# Nanobody design review: an HTH LuxR-type protein

The target is an HTH LuxR-type domain-containing protein from Alphaproteobacteria.

Target sequence: MTAQFALDESAGLKGQGNSVAGCARWPINLYDVMTPRQLEIMLLLCEGMVNKQIAYELDVSIATIKVHIRNAITRLGAKNRTNAVAIVAANSAIFRNAAG

Starting nanobody, numbered sequentially along the chain: QVQLQESGGGLVQAGGSLKLSCTASGLTSNTKALGWFRQIARKKREFVASISLLNGRTNYLDSVKGRFIISRDDAKNTLYLQMNSLKPEDTAVYYCAANVMVVIGGLIEFEDYWGQGTQVTVSS

Predicted starting complex, target first:
């Protein structure tokens, strides 16, 4: 069961009031950031695949791939596709473990 | 930035009920979850309940499952914790919390935001 596969990267900041009070663990699943399909597509983008290649690999339309990418950009709070890919690549240990 | 304010705490007899409220402001798409934590005297703050803002998935501390119900009124940006069948061991300061994803230097980090807390005291 993957319910225990949570991000253990709760912020290490300590604080009072509206800042981190330290050590509390949220049961956050990486799929609270983006859907499994969005993550799958983002990881393929990080490997250098273009939309057509990803659509072929996943046996879906290019239009479907574009929708998933747009939604992933939004959920990451990214400025654009290039920024979203950079974020996922820079945090790949977290994201690849979830996909793997 | 996220600001949180709790209300609804008080003194209640064992077996009784209380409903906590938390008004939230400054929520963005980066706010991934809202929840409740509690601090029993001389102990670390512990998770009680959460609700995902992406998909509505809830999680509960095992000892409160079936007794506590987390819910949200999206129109009022208000989080609730209905606490039923209260026991003396539920006595604590209860904190509303928000878990916010941020990107700092290209790295994903999570920040927690907290209210000031509301005391719940359950007498035998």
């Amino acid at each position: 069961m993957t319910a225990q596969f949570a991000l253990d990267e709760s912020a290490g900041l300590k604080g009072q009031g509206n800042s981190v009070a330290g050590c509390a663990r949220w049961p956050i699943n990486l799929y609270d950031v983006m859907t499994p399909r969005q993550l799958e597509i983002m990881l393929l983008l990080c490997e250098g695949m273009v939309n057509k290649q990803i659509a072929y690999e996943l046996d879906v339309s290019i239009a479907t791939i574009k929708v998933h990418i747009r939604n992933a950009i939004t959920r990451l709070g990214a400025k654009n596709r290039t920024n979203a890919v950079a974020i996922v690549a820079a945090n790949s240990a977290i994201f690849r473990n979830a996909a793997g | 930035q996220v600001q949180l304010q709790e209300s609804g705490g008080g003194l209640v007899q064992a077996g009784g009920s209380l409903k906590l409220s938390c008004t939230a402001s400054g929520l963005t798409s980066n706010t991934k979850a809202l929840g409740w934590f509690r601090q029993i005297a001389r102990k670390k703050r512990e998770f009680v309940a959460s609700i995902s803002l992406l998909n509505g998935r809830t999680n509960y501390l095992d000892s409160v499952k079936g007794r506590f119900i987390i819910s949200r009124d999206d129109a009022k940006n208000t989080l609730y914790l209905q606490m039923n069948s209260l026991k003396p061991e539920d006595t604590a300061v209860y904190y509303c919390a928000a878990n916010v994803m941020v990107v700092i230097g290209g790295l994903i980090e999570f920040e927690d935001y907290w209210g000031q807390g509301t005391q719940v005291t359950v007498s035998s």

All structures and binding outcomes here are computed predictions, with no affinity measurements behind them.

## 1. F110L

F110L replaces the binder's Phe110, a CDR3 residue that only grazes target Val33. Against the template (the best design so far, here the starting nanobody), predicted binding worsens. The variant has no reliable pose, so its contacts cannot explain the decline. The ring may help support the CDR3 loop.

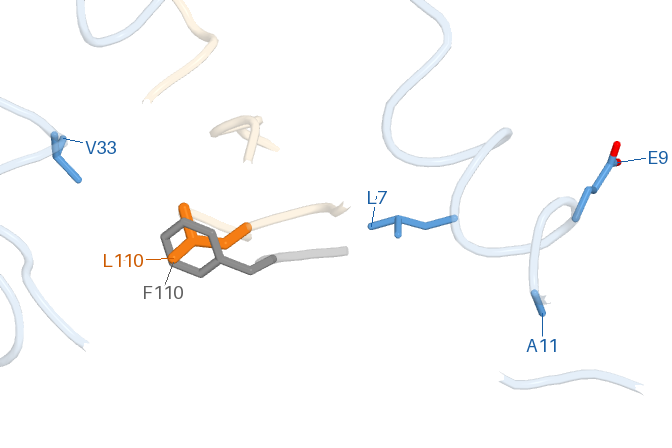
F110L with target Leu7, Glu9, Ala11 and Val33, showing the old side chain in gray, the new in orange and the target's residues in blue. The close-ups each come from a single predicted structure, whose polar contacts are dashed; the discussion ignores those that don't recur across predictions.

## 2. N59E

The binder's Asn59, in CDR2, rests against target Pro27. Introducing N59E leaves predicted affinity about unchanged. No dependable pose emerges, so where the new negative charge sits is unknown. The mutation is not kept.

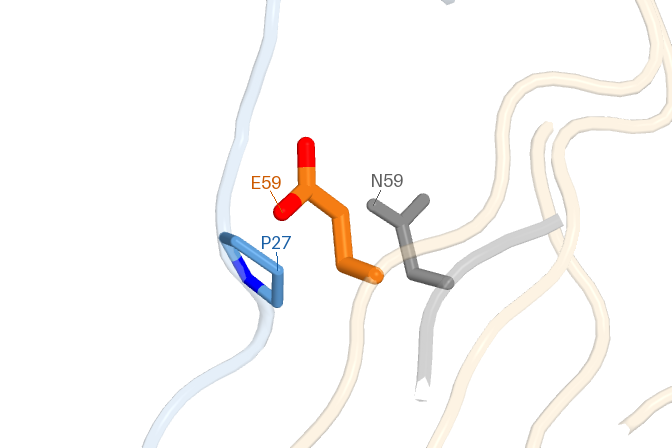
N59E beside target Pro27.

## 3. Y113R

Y113R puts a positive charge in place of the binder's Tyr113, a CDR3 residue with no stable target contact. The computed outcome is essentially no change. The pose shifts, but arginine finds no lasting partner either, which probably explains the lack of benefit. The template stays.

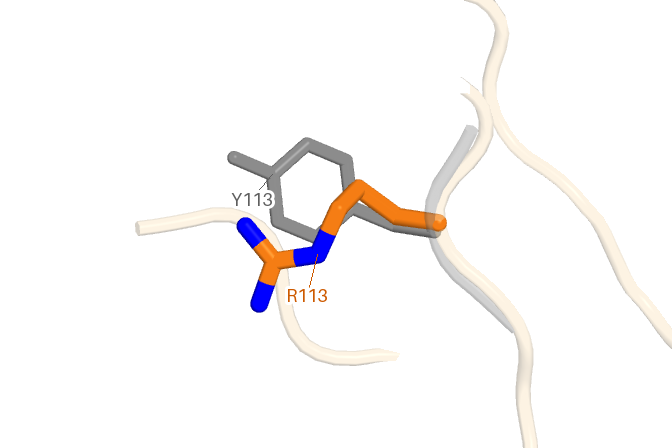
Y113R with the old binder laid onto the new pose and no target residue near enough to draw.

## 4. L34N

The binder's Leu34, in CDR1, makes only marginal contact with target Trp26. Following L34N, predicted affinity decreases relative to the template. The pose is too uncertain to interpret. This position usually points into a nanobody's core, where a polar amide could unsettle the fold, and leucine is retained.

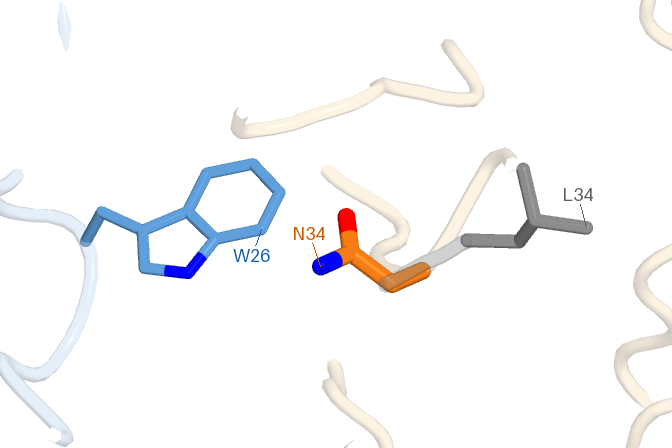
L34N near target Trp26.

## 5. G35S

G35S adds a small polar side chain at the binder's Gly35, which just brushes target Trp26. The variant is predicted to perform worse than the template and is dropped. It cannot be placed on the target with confidence, so any reason is tentative, but even serine may crowd the space beside the tryptophan.

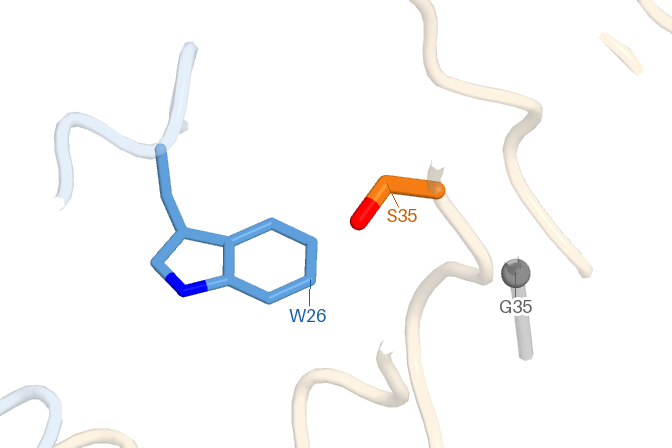
G35S near target Trp26.

## 6. L54N

L54N exchanges the binder's Leu54, which lies against target Asp32 and Arg75 from CDR2, for a polar residue of similar size. Predicted binding holds steady. Without a trustworthy pose, there is no telling whether the amide replaces leucine's packing with polar contacts. Leucine stays.

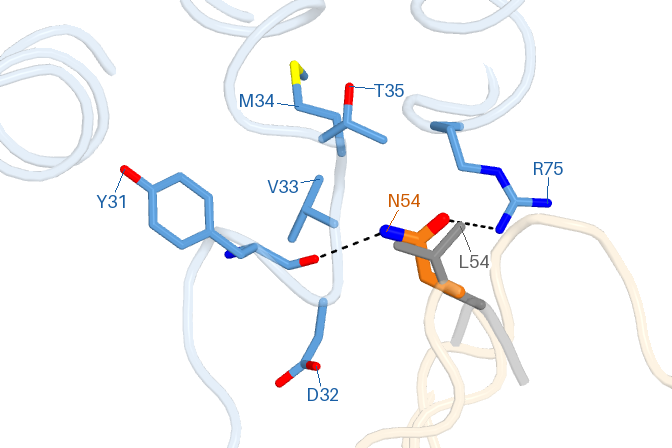
L54N among target Tyr31, Asp32, Val33, Met34, Thr35 and Arg75.

## 7. L107W

The binder's Leu107, in CDR3, leans on Ala90 in a target helix. Introducing L107W leaves the expected affinity about where it was. Tryptophan only skims target Ala90 and Asn91, suggesting there is no pocket here to reward a larger ring. It is not adopted.

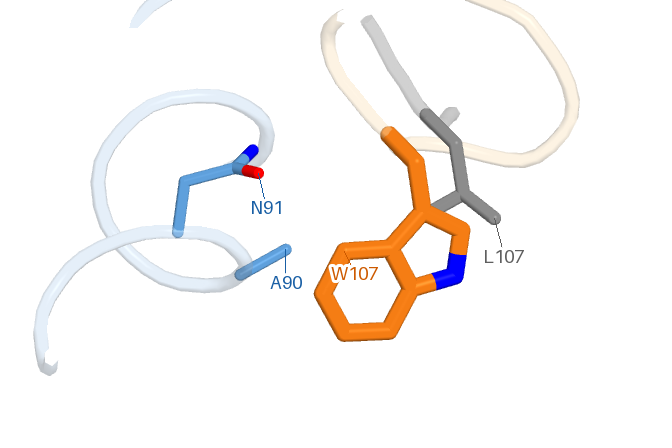
L107W beside target Ala90 and Asn91.

## 8. S50L

S50L places a larger, nonpolar side chain at the binder's Ser50, a CDR2 residue lying against target Trp26. The predicted outcome is an improvement, and this variant becomes the template.

Leu50 contacts both Trp26 and Pro27 in the target loop. Binder Asn55 and Arg57 gain hydrogen bonds to the backbone of target Tyr31 and Pro27, respectively, while binder Met101 loses contact with target Val33. Leucine probably covers the nonpolar rings better than serine does and helps seat the rest of CDR2.

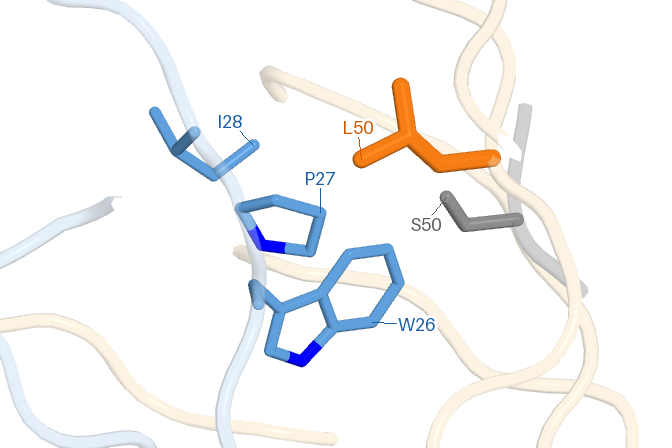
S50L against target Trp26, Pro27 and Ile28.

## 9. S29N

In the new template, the binder's Ser29, in CDR1, touches target Thr74 and hydrogen-bonds to its backbone. Following S29N, predicted affinity is maintained. Asparagine keeps the contact without the hydrogen bond, and binder Tyr113 loses a contact it makes with target Asn18 in this template. Neither loss appears costly, but with no gain, serine stays.

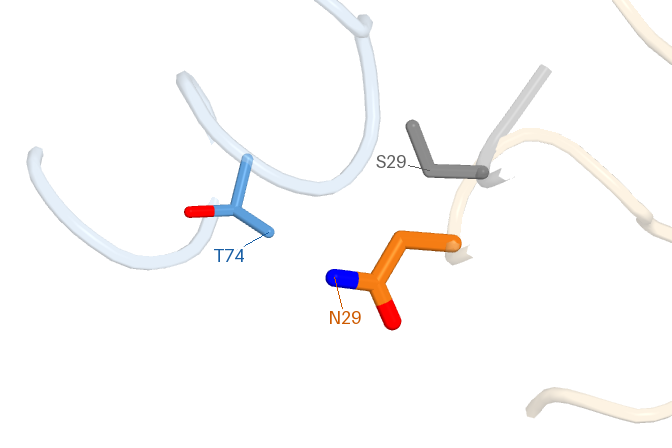
S29N beside target Thr74.

## 10. G106V

G106V adds a branched side chain at the binder's Gly106, in CDR3, whose backbone hydrogen-bonds to target Asn91. The variant is predicted to perform on par with the template and is not kept.

Valine preserves that bond and contacts target Ala86, Ile87 and Ala90. Binder Met101 regains target Val33, while the contact between binder Tyr113 and target Asn18 is lost. The contacts alone do not explain why the added packing brings no benefit.

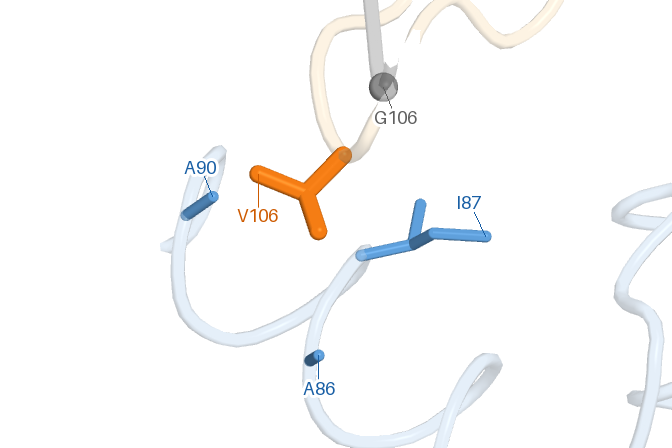
G106V against target Ala86, Ile87 and Ala90.

## 11. F110Y

F110Y adds a hydroxyl to the binder's Phe110, which still touches target Val33 only lightly. Predicted binding worsens. The pose shifts, tyrosine settles against target Cys23, and binder Tyr113 parts from target Asn18. Since leucine also fares worse, the position seems to prefer a ring that is wholly nonpolar. Phenylalanine remains.

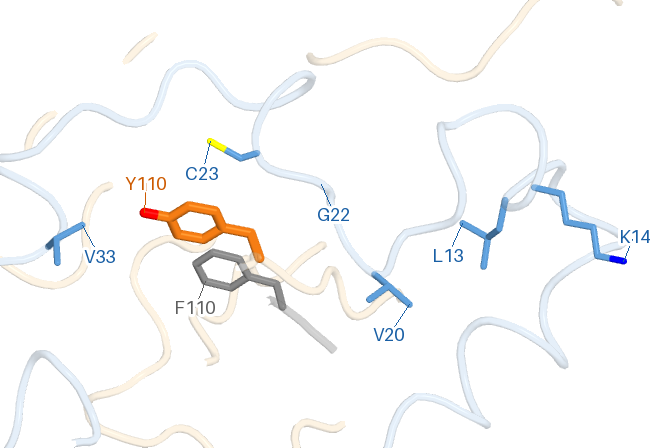
F110Y with target Leu13, Lys14, Val20, Gly22, Cys23 and Val33.

## 12. L107K

In this template, the binder's Leu107 only grazes target Ala90 and Asn91. Introducing L107K decreases predicted affinity, so leucine stays. Lysine keeps only a faint contact with Asn91, and binder Tyr113 again loses target Asn18. Given that tryptophan is tolerated, the likely problem is an unpaired charge beside a largely nonpolar helix face.

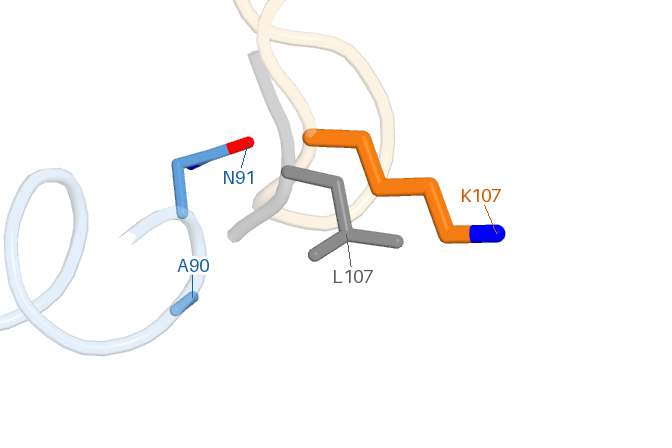
L107K beside target Ala90 and Asn91.

## 13. Y113K

Y113K replaces the binder's Tyr113, now resting on target Asn18, with a flexible, positively charged residue. The computed outcome is no appreciable change, and the template stands. Lysine makes no persistent target contact, while binder Asn99 picks up target Ile28. Together with Y113R, this suggests the position contributes little.

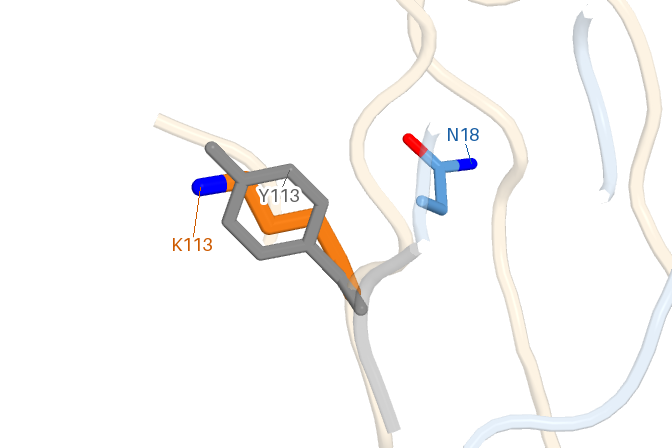
Y113K near target Asn18.

## 14. G106L

G106L returns to the binder's Gly106 and its backbone hydrogen bond with target Asn91. Following this mutation, predicted affinity increases, and the variant becomes the template.

Leucine retains the bond and lies across target Ala86, Ile87 and Ala90. Binder Met101 regains target Val33, and binder Tyr113 loses target Asn18. Valine produces the same contacts without the gain, so the difference is presumably one of fit. Leucine reaches farther, and its branch point sits away from the backbone, which may better suit a turn built on glycine.

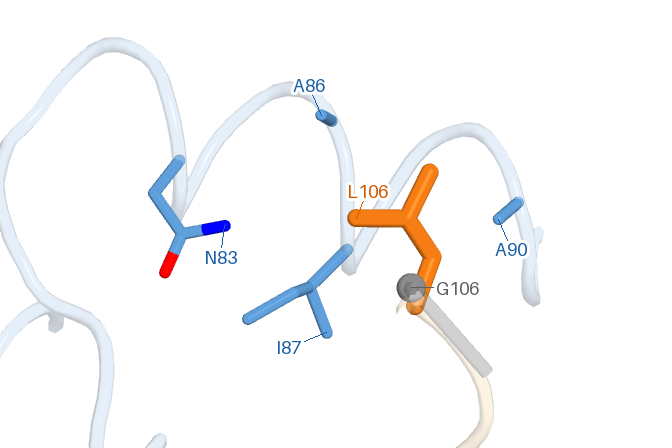
G106L against target Asn83, Ala86, Ile87 and Ala90.

## 15. K32I

K32I replaces the binder's Lys32, in CDR1, which touches target Val33 and hydrogen-bonds to the backbone of target Arg75 while sitting near that arginine's positive charge. The variant is predicted to perform better than the template and takes its place.

Isoleucine nestles against target Ile28, Asp32 and Val33. The lysine's hydrogen bond is gone, but the backbones of binder Ser29 and Thr31 now bond to target Arg75, and binder Asn55 bonds to target Asp32. Relief of charge repulsion and better nonpolar packing probably both help, though one mutation cannot separate them.

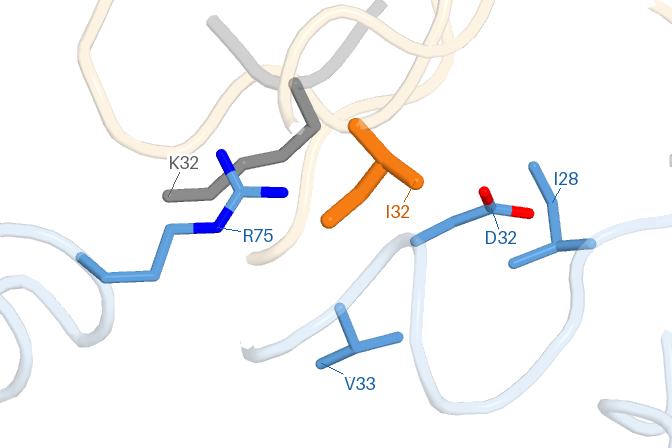
K32I among target Ile28, Asp32, Val33 and Arg75.

## 16. V103P

The binder's Val103, in CDR3, sits against target Ile87. With V103P, predicted binding worsens, and valine is retained. Proline contacts target Gly77 instead of Ile87, and binder Leu106 loses target Ala90. Its constrained backbone probably reshapes the loop and loosens its hold on the helix.

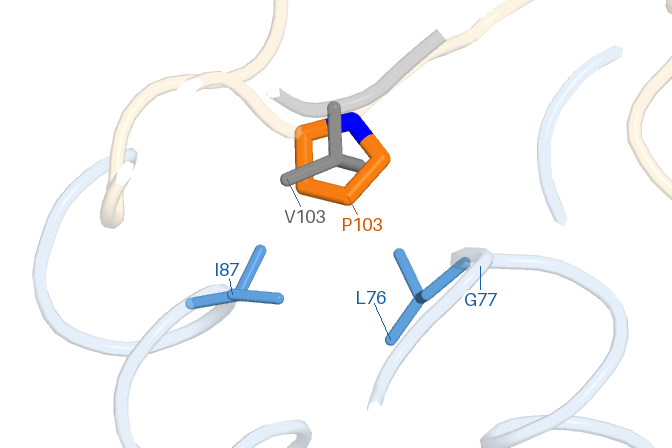
V103P with target Leu76, Gly77 and Ile87.

## 17. N30Q

The binder's Asn30, in CDR1, hydrogen-bonds to the backbone of target Arg75. Introducing N30Q increases predicted affinity, and the mutation joins the template.

Glutamine bonds to the backbone of both Thr74 and Arg75 and rests on Gly77 in the target. Binder Ser29 gives up its hydrogen bond to target Thr74, and binder Glu109 gains contact with target Lys14. The extra methylene probably lets the amide reach exposed carbonyls at the end of the target helix.

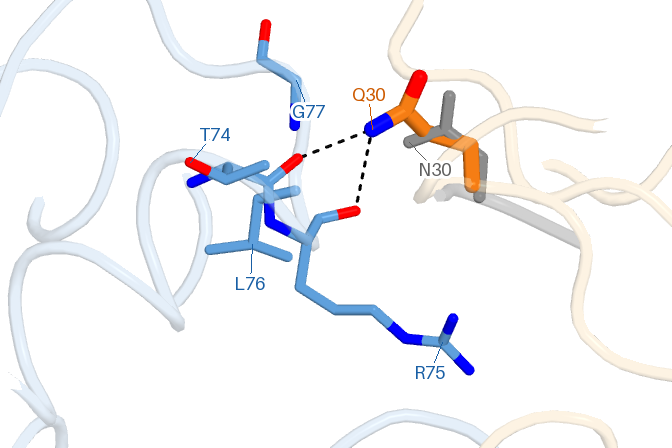
N30Q with target Thr74, Arg75, Leu76 and Gly77.

## 18. S52K

S52K puts a long, positively charged side chain at the binder's Ser52, a CDR2 residue that touches and hydrogen-bonds to target Asp32. The predicted outcome is a decline, so serine stays.

Lysine does form a salt bridge with Asp32. However, binder Asn55 loses its hydrogen bonds to target Asp32 and the Tyr31 backbone, and binder Thr31 loses its backbone bond to target Arg75. The bulkier residue seems to disrupt a polar network worth more than the new charge pair.

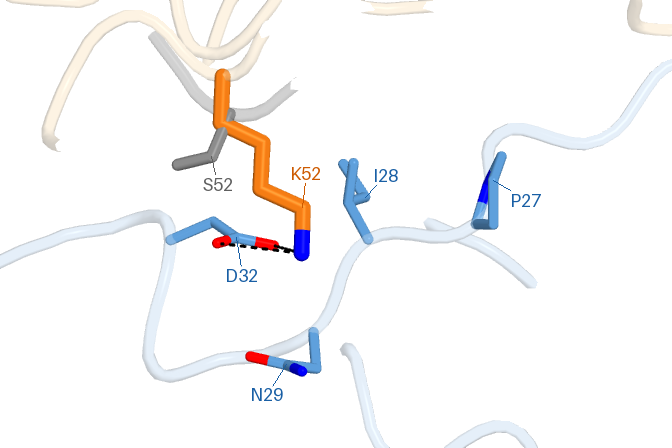
S52K with target Pro27, Ile28, Asn29 and Asp32.

## The resulting design

The best design overall carries N30Q/K32I/S50L/G106L. It is predicted to bind far better than the starting nanobody, and its interface is modelled with confidence.

Final sequence: QVQLQESGGGLVQAGGSLKLSCTASGLTSQTIALGWFRQIARKKREFVALISLLNGRTNYLDSVKGRFIISRDDAKNTLYLQMNSLKPEDTAVYYCAANVMVVIGLLIEFEDYWGQGTQVTVSS

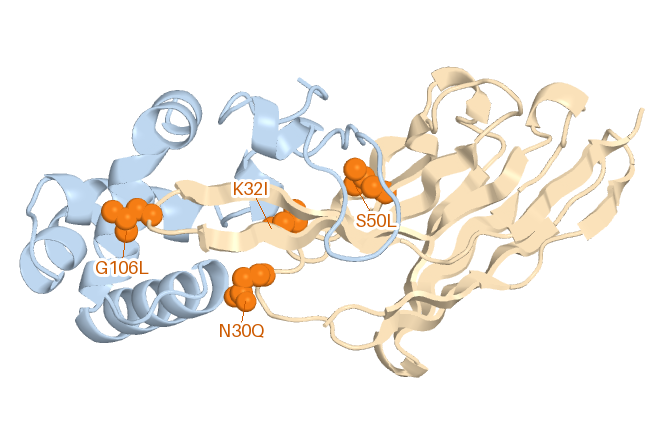
The final complex, with the target in pale blue, the binder in pale orange and side chains that differ from the start as orange spheres.

## What this target wants from a binder

The predictions favor close, mostly nonpolar coverage of the target's Trp26 and Pro27 loop. Binder Leu50 spans both residues, supported by Ala33, Phe37, Phe47, Ala97 and Asn99, while binder Asp112 hydrogen-bonds to the tryptophan. Nearby, binder Leu34 and Gly35 are best left in place.

Around target Asp32, the models favor a small hydrogen-bonding residue at binder position 52, alongside Asn55 and the salt-bridging Arg57. Binder position 32 suits a branched nonpolar residue that meets target Ile28. The backbone at target Thr74 and Arg75 suits a long, neutral amide at binder position 30.

The target's helical patch of Ala86, Ile87, Ala90 and Phe95 favors aliphatic side chains at binder positions 103, 106 and 108, with backbone hydrogen bonds to target Asn91. Leucine outperforms valine at 106. Binder position 110 favors phenylalanine, which in the final model contacts target Phe5 and Val33.

The predictions argue against lysine at binder positions 32, 52 and 107, and against proline at 103. They show little to gain from extra bulk at 107 or positive charge at 113.